# Reshaping a nanobody against an archaeal acylphosphatase

The surface this nanobody covers on its target, an acylphosphatase from the DPANN archaea, combines one face of a helix with two neighboring loops and their adjoining strands. It presents aromatic and aliphatic side chains alongside several charged ones. Nothing here is measured in a lab: the structures are predicted, and each outcome is a model's assessment of the interface.

Target sequence: MKSVKLIITGDVTLVGFRYFIRENAIKLNLKGYVRNIQDKVEVIFEGQEENVNKMIELCKKGPTFSKVTNVEINELNSQGFTTFEIR

Starting nanobody: QVQLQESGGGLVQAGGSLRLSCAASGRTDSILVTGWFRQAPGKEREFVAAILSDGSPTNYADSVKGRFTISRDNAKNTVYLQMNSLKPEDTAVYYCAALTLTPSGRLKLYWGQGTQVTVSS

Here is the predicted structure of the unmutated complex.
């Protein structure tokens, strides 16, 4: 079980980034949430370490029209999320 | 679903201008972002420009900033790429792409067939 928080910076809001993350979280059986904070995307997700690592790589790329310029990664203790939500 | 039709490509001398059009049909109200990509022979497809469905903000690749302008005409469901000060390195097939959000909350990406732009020296 691995839990991380990402802060994603760049041209990342209003390009479907939150929906991109939710779709991939469901496919990878990851729980947590994603939200826009000003012009950035904040996401917290947890699950199997292999799938957490895959999700990190997906977020570094982003959806087709995004431009990711930075991804800040912070490891967390398990949070106990049971769903993945867009906030 | 969405269909995209590009037009406006052709042969132009260096320093010239072209305007590409991307006409969208179908469920155009589901479009979040429309933009342009290009692919030169032997190279990967690269981002050129994008415009959100509300017309702002616009984003450009560094290689085209100041020379290309993306815009939209909502009444015609059409996105334009005005290409000025064209260079031989702008030679490529230009593809329109639209990112949509389905009612079920799924993203779908649609591509046009492409239009050739050739810039001669």
């Amino acid at each position: 079980m691995k839990s991380v928080k990402l802060i994603i910076t760049g041209d990342v809001t209003l390009v479907g980034f939150r929906y991109f993350i939710r779709e991939n979280a469901i496919k990878l059986n990851l729980k947590g949430y994603v939200r826009n904070i000003q012009d950035k995307v904040e996401v917290i997700f947890e699950g199997q370490e292999e799938n957490v690592n895959k999700m990190i790589e997906l977020c570094k790329k982003g959806p087709t029209f995004s431009k990711v310029t930075n991804v800040e990664i912070n490891e967390l203790n398990s949070q106990g999320f049971t769903t993945f939500e867009i906030r | 679903q969405v269909q995209l039709q590009e037009s406006g490509g052709g042969l132009v001398q260096a320093g010239g201008s072209l305007r590409l059009s991307c006409a969208a049909s179908g469920r155009t109200d589901s479009i979040l972002v429309t933009g342009w990509f290009r692919q030169a022979p032997g190279k990967e497809r690269e981002f050129v420009a994008a415009i959100l469905s509300d017309g702002s903000p616009t984003n450009y690749a560094d290689s085209v900033k100041g020379r290309f302008t993306i815009s939209r005409d909502n009444a015609k469901n059409t996105v334009y790429l005005q290409m000025n000060s064209l260079k031989p390195e702008d030679t490529a097939v230009y593809y329109c792409a639209a990112l949509t959000l389905t009612p079920s909350g799924r993203l779908k990406l649609y591509w046009g067939q492409g239009t050739q732009v050739t810039v001669s020296s």

Residues are numbered sequentially along each chain, without an antibody numbering scheme.

At the start, the binder's Val33, Phe37, Ala50 and Leu99 surround target Phe65 in one loop, while binder Leu52 meets target Leu14 in the other. Leu101 and Leu107 of the binder's CDR3 lie against the helix. Each round alters the reference, meaning the best design so far.

## Round 1: T34M and N59K

Binder Thr34 in CDR1 only grazes target Phe65, and Asn59 in CDR2 rests against target Asp11. Predicted binding is essentially unchanged, so the reference stays. Both replacements keep much the same contacts. Lysine could complement the aspartate's charge, but no salt bridge appears.

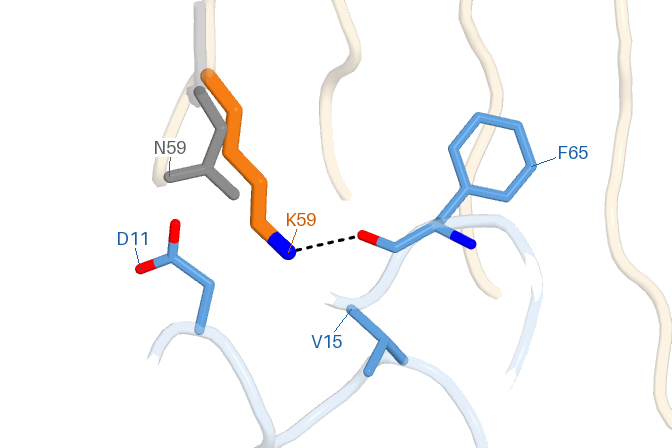
N59K is shown with target Asp11, Val15 and Phe65, with the old side chain gray, the new one orange and target residues blue. The close-ups each come from a single predicted structure, whose polar contacts are dashed; the description keeps to bonds found in a majority of the models.

## Round 2: G105L and R106Y

In CDR3, Gly105 skims target Tyr19, Arg22 and Glu23, and Arg106 hardly reaches Glu23. The pair is predicted to boost binding and enters the reference. Leu105 now packs against target Tyr19, and Tyr106 against Glu23. Turning glancing contacts into close packing along the helix probably helps, though this round cannot divide the credit.

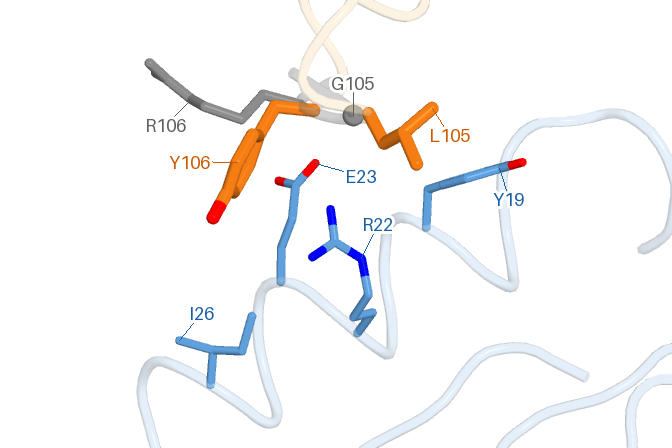
G105L and R106Y are shown with target Tyr19, Arg22, Glu23 and Ile26.

## Round 3: N59H and T100S

In this reference, binder Asn59 packs against target Asp11 and hydrogen-bonds to it, while Thr100 in CDR3 has no stable partner on the target. The variant outperforms in silico, and both changes are kept. His59 lies against target Ser66 and Lys67, and Ser100 stays out of contact. The ring may fit this edge better, but an indirect effect of serine on the loop is also possible.

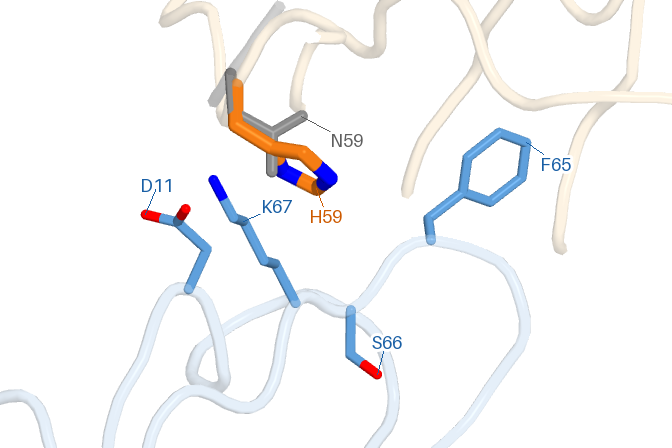
N59H is shown with target Asp11, Phe65, Ser66 and Lys67.

## Round 4: T58V and L109N

Thr58 in CDR2 brushes target Asp11, Val15 and Phe65, and Leu109 in CDR3 packs against target Thr64. The computed result is neutral, and neither change is kept. Binder Val58 and Val33 gain contact with target Val15, while Asn109 hydrogen-bonds to Thr64. These positions may tolerate different chemistries, or the effects may cancel.

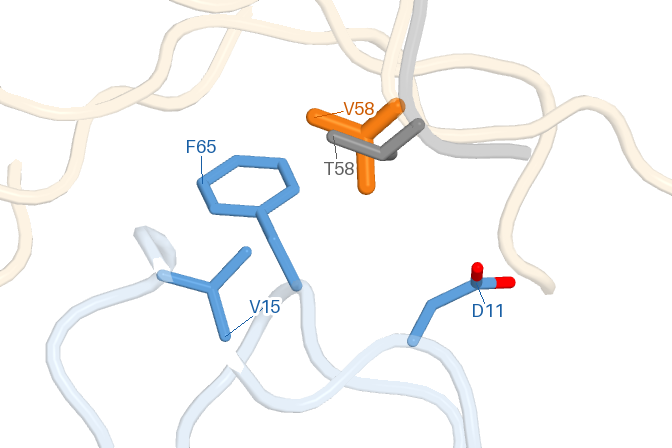
T58V is shown with target Asp11, Val15 and Phe65.

## Round 5: L52W and A98F

Leu52 in CDR2 sits against target Leu14, and Ala98 in CDR3 just reaches target Phe65. Predicted binding is sharply reduced, and the pair is dropped. Trp52 spans target Leu14 and Val15, but Phe98 finds no lasting contact and binder Leu105 leaves target Tyr19. Either bulky ring could be displacing the loops.

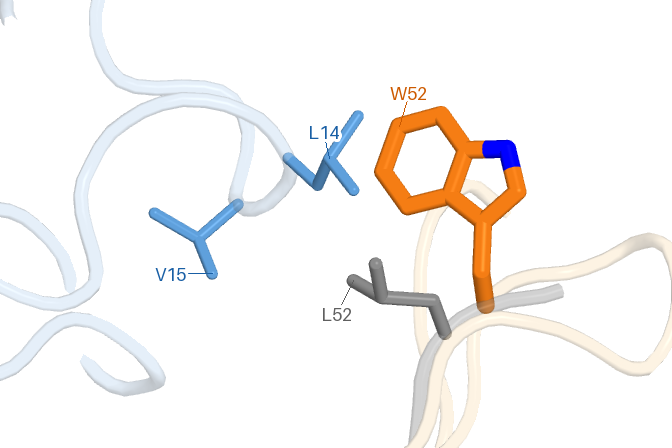
L52W is shown with target Leu14 and Val15.

## Round 6: V33W and L101Y

Val33 in CDR1 contacts target Phe65, and Leu101 in CDR3 contacts target Tyr19. The combination is computed to be strongly unfavorable and is discarded. The model cannot place this binder reliably, so new contacts are unknown. One or both aromatics may be too large for sites that suit smaller side chains.

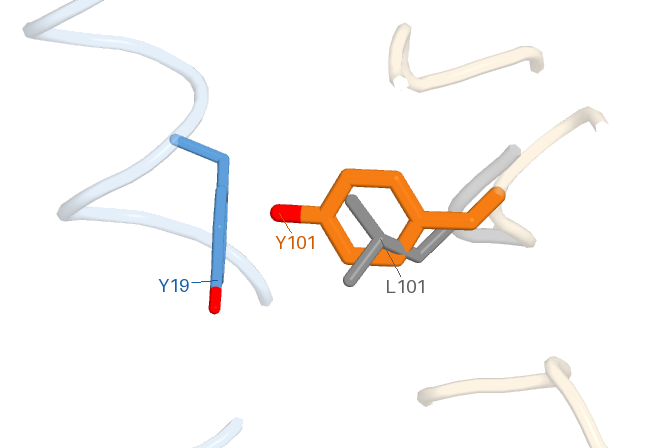
L101Y is shown with target Tyr19, with the variant overlaid on the earlier design's pose.

## Round 7: Y106R

Binder Tyr106 lies against target Glu23. Restoring arginine is predicted to diminish binding, so tyrosine stays. Arg106 still packs there, but binder Leu105 loses a backbone hydrogen bond to target Arg22, and framework Phe47 loses target Phe65. This isolated change suggests that the ring steadies the loop better than a flexible side chain, even one opposite in charge to the glutamate.

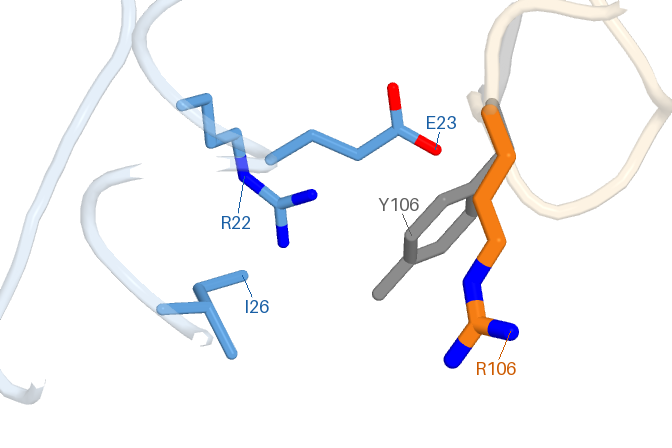
Y106R is shown with target Arg22, Glu23 and Ile26.

## Round 8: H59N and Y106R

Binder His59 contacts target Ser66 and Lys67, and Tyr106 contacts Glu23. The double reversion underperforms in silico and is set aside. Asn59 returns to target Asp11, and Arg106 remains against Glu23. Since Y106R alone gives a similar predicted loss, this says little about histidine.

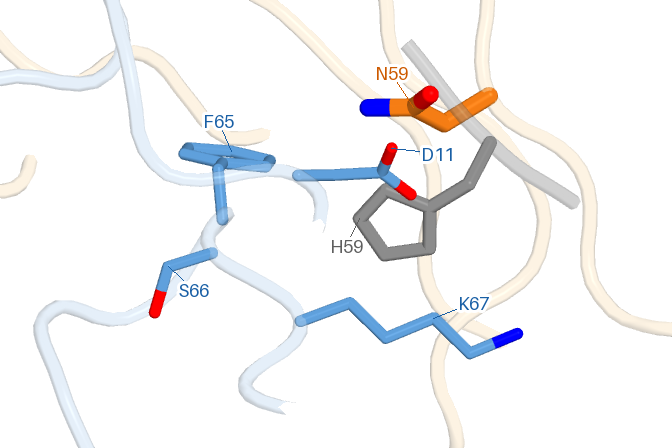
H59N is shown with target Asp11, Phe65, Ser66 and Lys67.

## Round 9: L101F

Binder Leu101 packs against target Tyr19. With phenylalanine, predicted binding falls steeply, so leucine is retained. Phe101 still reaches Tyr19, and binder Leu109 gains target Phe65. However, binder Leu105, Leu107 and Phe47 lose target Tyr19, Phe20 and Phe65, respectively. A rigid ring probably crowds the neighboring leucines, which would also fit round 6.

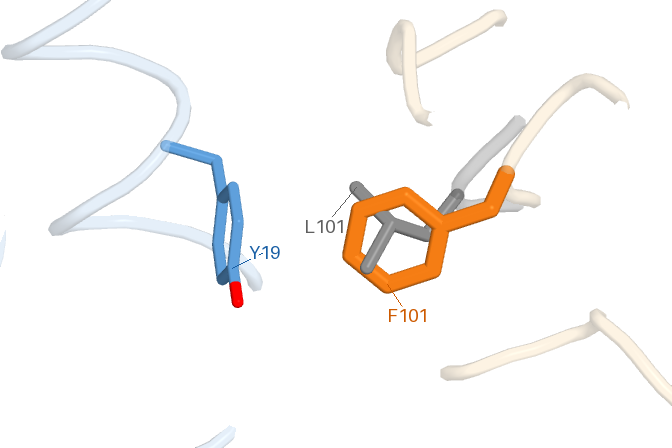
L101F is shown with target Tyr19.

## Round 10: L105R and Y106R

Binder Leu105 packs against target Tyr19 and bonds through its backbone to Arg22, while Tyr106 covers Glu23. The two arginines are predicted to diminish binding greatly and are not kept. Arg105 still meets Tyr19 but lacks the hydrogen bond, and Arg106 scarcely touches Glu23. The loss exceeds that of Y106R alone, perhaps because added positive charge sits poorly beside target Arg22.

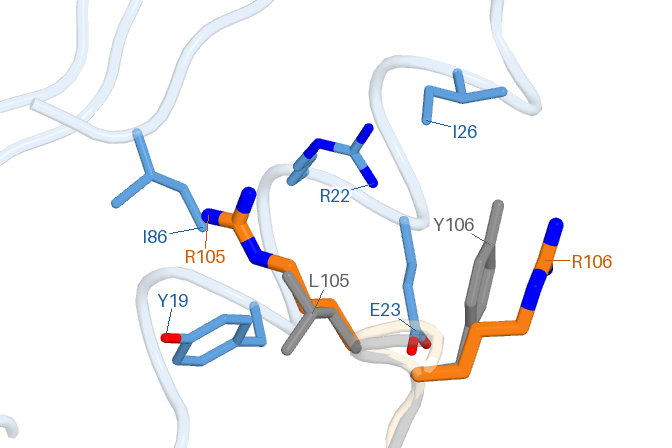
L105R and Y106R are shown with target Tyr19, Arg22, Glu23, Ile26 and Ile86.

## Round 11: L99M

Leu99 in CDR3 is one of the side chains around target Phe65. Predicted binding is improved, and this variant becomes the reference. Met99 keeps the same partner while binder Phe47 loses contact with it, so the contacts do not explain the gain. Unbranched, flexible methionine may simply mold to the ring better.

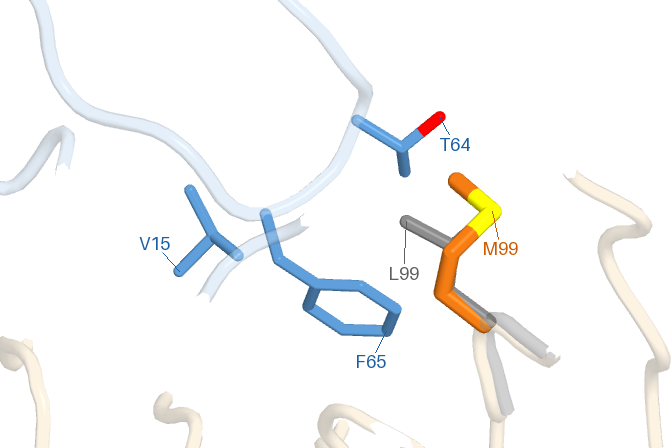
L99M is shown with target Val15, Thr64 and Phe65.

## Round 12: H59N and M99E

Binder His59 now contacts target Asp11 and Lys67, and Met99 contacts Phe65. This pair is computed to be unfavorable, leaving the reference in place. Asn59 only grazes histidine's partners, while Glu99 still packs against Phe65. Looser packing at the edge and a charge within a hydrophobic cluster are both plausible costs.

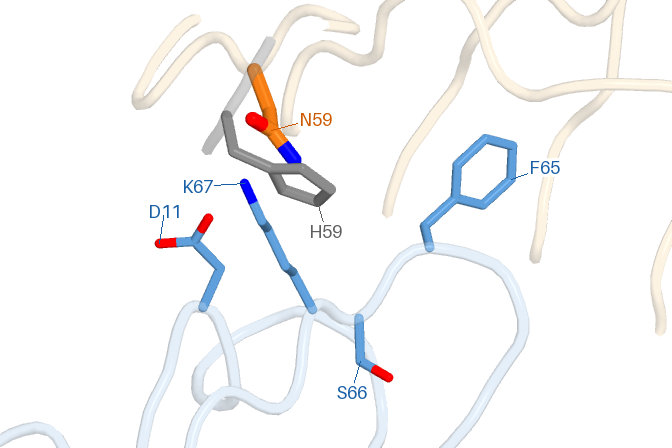
H59N is shown with target Asp11, Phe65, Ser66 and Lys67.

## Round 13: T34P

Binder Thr34 has only a faint contact with target Phe65. Proline underperforms in silico and is dropped. Its contact is equally faint, so the cause may lie within the nanobody. Proline restricts the backbone and removes an amide hydrogen, unlike the methionine tolerated in round 1.

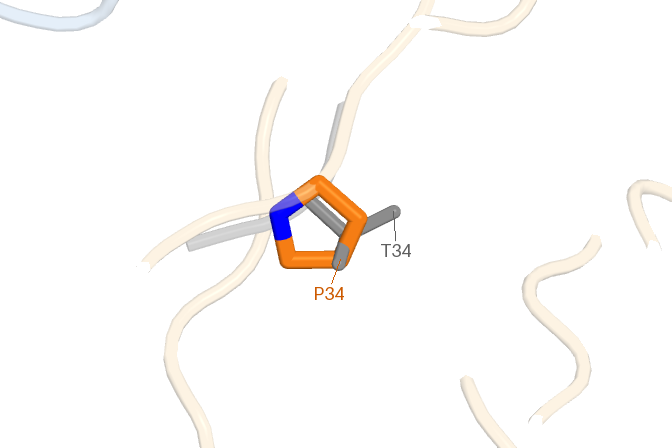
T34P is shown with no target residue close enough to be drawn.

## Round 14: G35N and L105M

Gly35 in CDR1 lightly touches target Phe65, and binder Leu105 engages target Tyr19 and Arg22. Predicted binding drops heavily, and both changes are discarded. No dependable binding arrangement emerges. Asparagine may take up room that Phe65 needs, or methionine may fit the helix poorly.

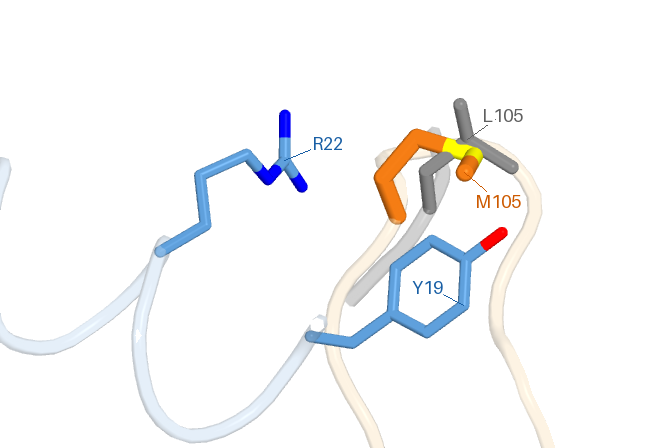
L105M is shown with target Tyr19 and Arg22, with the variant overlaid on the earlier design's pose.

## Round 15: H59N and L105G

Binder His59 rests against target Asp11 and Lys67, and Leu105 engages Tyr19 and Arg22. Reverting both is computed to be highly unfavorable, so the reference holds. Asn59 keeps only Asp11. Gly105 preserves the backbone bond to Arg22 but loses the packing against Tyr19. The milder losses in other H59N variants point toward the missing leucine, without isolating it.

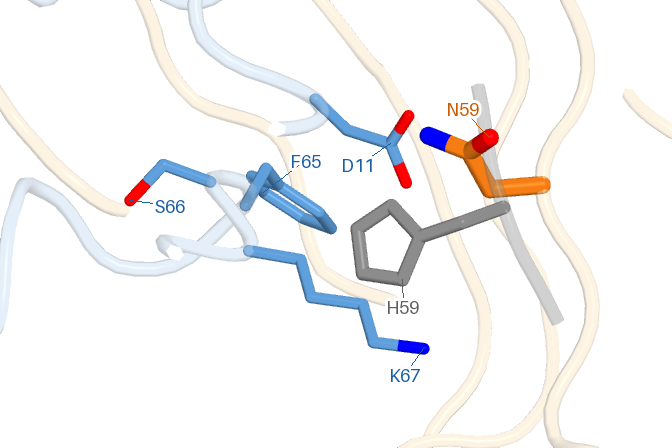
H59N is shown with target Asp11, Phe65, Ser66 and Lys67.

## Round 16: A50L

Ala50 in CDR2 sits against target Phe65. Leucine is predicted to diminish binding severely, and alanine stays. Leu50 still touches Phe65, but binder His59 loses target Lys67. The larger side chain probably overfills the pocket and pushes this edge of the interface apart.

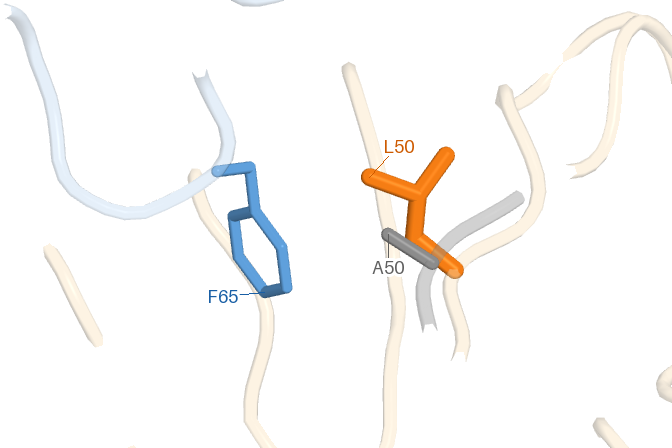
A50L is shown with target Phe65.

## Round 17: L107G

Leu107 in CDR3 nestles among target Gly16, Tyr19 and Phe20, with a backbone hydrogen bond to Glu23. Glycine underperforms by a wide margin in silico and is not adopted. The model no longer settles on a credible complex. Removing the side chain likely empties a hydrophobic anchor site and loosens the loop.

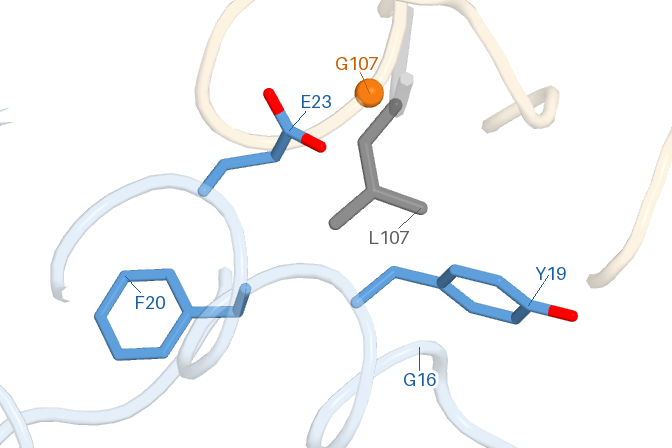
L107G is shown with target Gly16, Tyr19, Phe20 and Glu23.

## Round 18: L52F and L107R

Binder Leu52 contacts target Leu14, and Leu107 occupies its site beside target Gly16, Tyr19 and Phe20. Predicted binding is greatly reduced, and the reference stands. The binder's placement is too uncertain to assign contacts. Arginine probably suits the hydrophobic site poorly, though a ring at position 52 may also contribute.

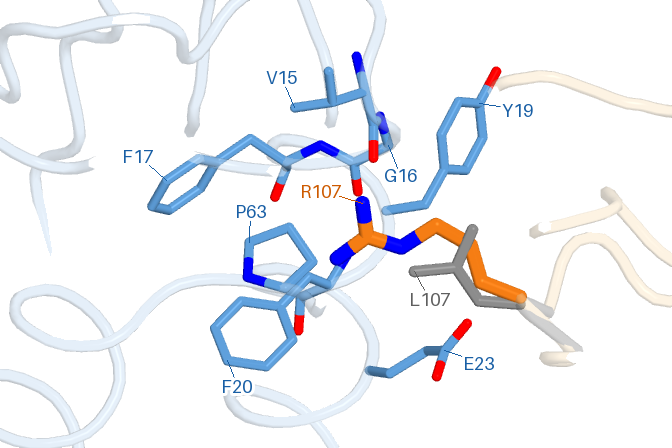
L107R is shown with target Val15, Gly16, Phe17, Tyr19, Phe20, Glu23 and Pro63, with the variant overlaid on the earlier design's pose.

## The resulting design

The best design comes from round 11 and carries N59H, L99M, T100S, G105L and R106Y. Its interface is modelled with confidence, and its predicted binding is far better than the starting nanobody's.

Final sequence: QVQLQESGGGLVQAGGSLRLSCAASGRTDSILVTGWFRQAPGKEREFVAAILSDGSPTHYADSVKGRFTISRDNAKNTVYLQMNSLKPEDTAVYYCAAMSLTPSLYLKLYWGQGTQVTVSS

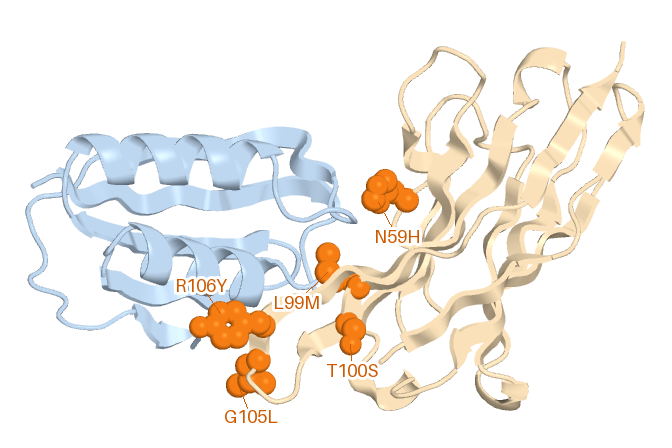
The final complex is shown with the target pale blue, the binder pale orange and side chains that differ from the start as orange spheres.

## What this target wants from a binder

Along the helix, the predictions favor leucines at binder positions 101, 105 and 107 around target Tyr19, with Leu107 also reaching Gly16 and Phe20. They prefer tyrosine to arginine at position 106, against target Glu23. Backbone hydrogen bonds to target Arg22 and Glu23 accompany this packing.

Around target Phe65, they favor a snug hydrophobic pocket formed by binder Val33, Phe37, Ala50, Ala97 and Met99. Alanine beats leucine at position 50, and methionine beats leucine at 99. Nearby, the best design keeps Leu52 against target Leu14 and His59 against target Asp11 and Lys67, although histidine's own contribution is never isolated.

The predictions argue most directly against a ring at binder position 101, extra bulk at 50, glycine at 107 and proline at 34. Paired changes also suggest caution with charges at 99, 105 and 107, and with larger side chains at 33, 35, 52 and 98.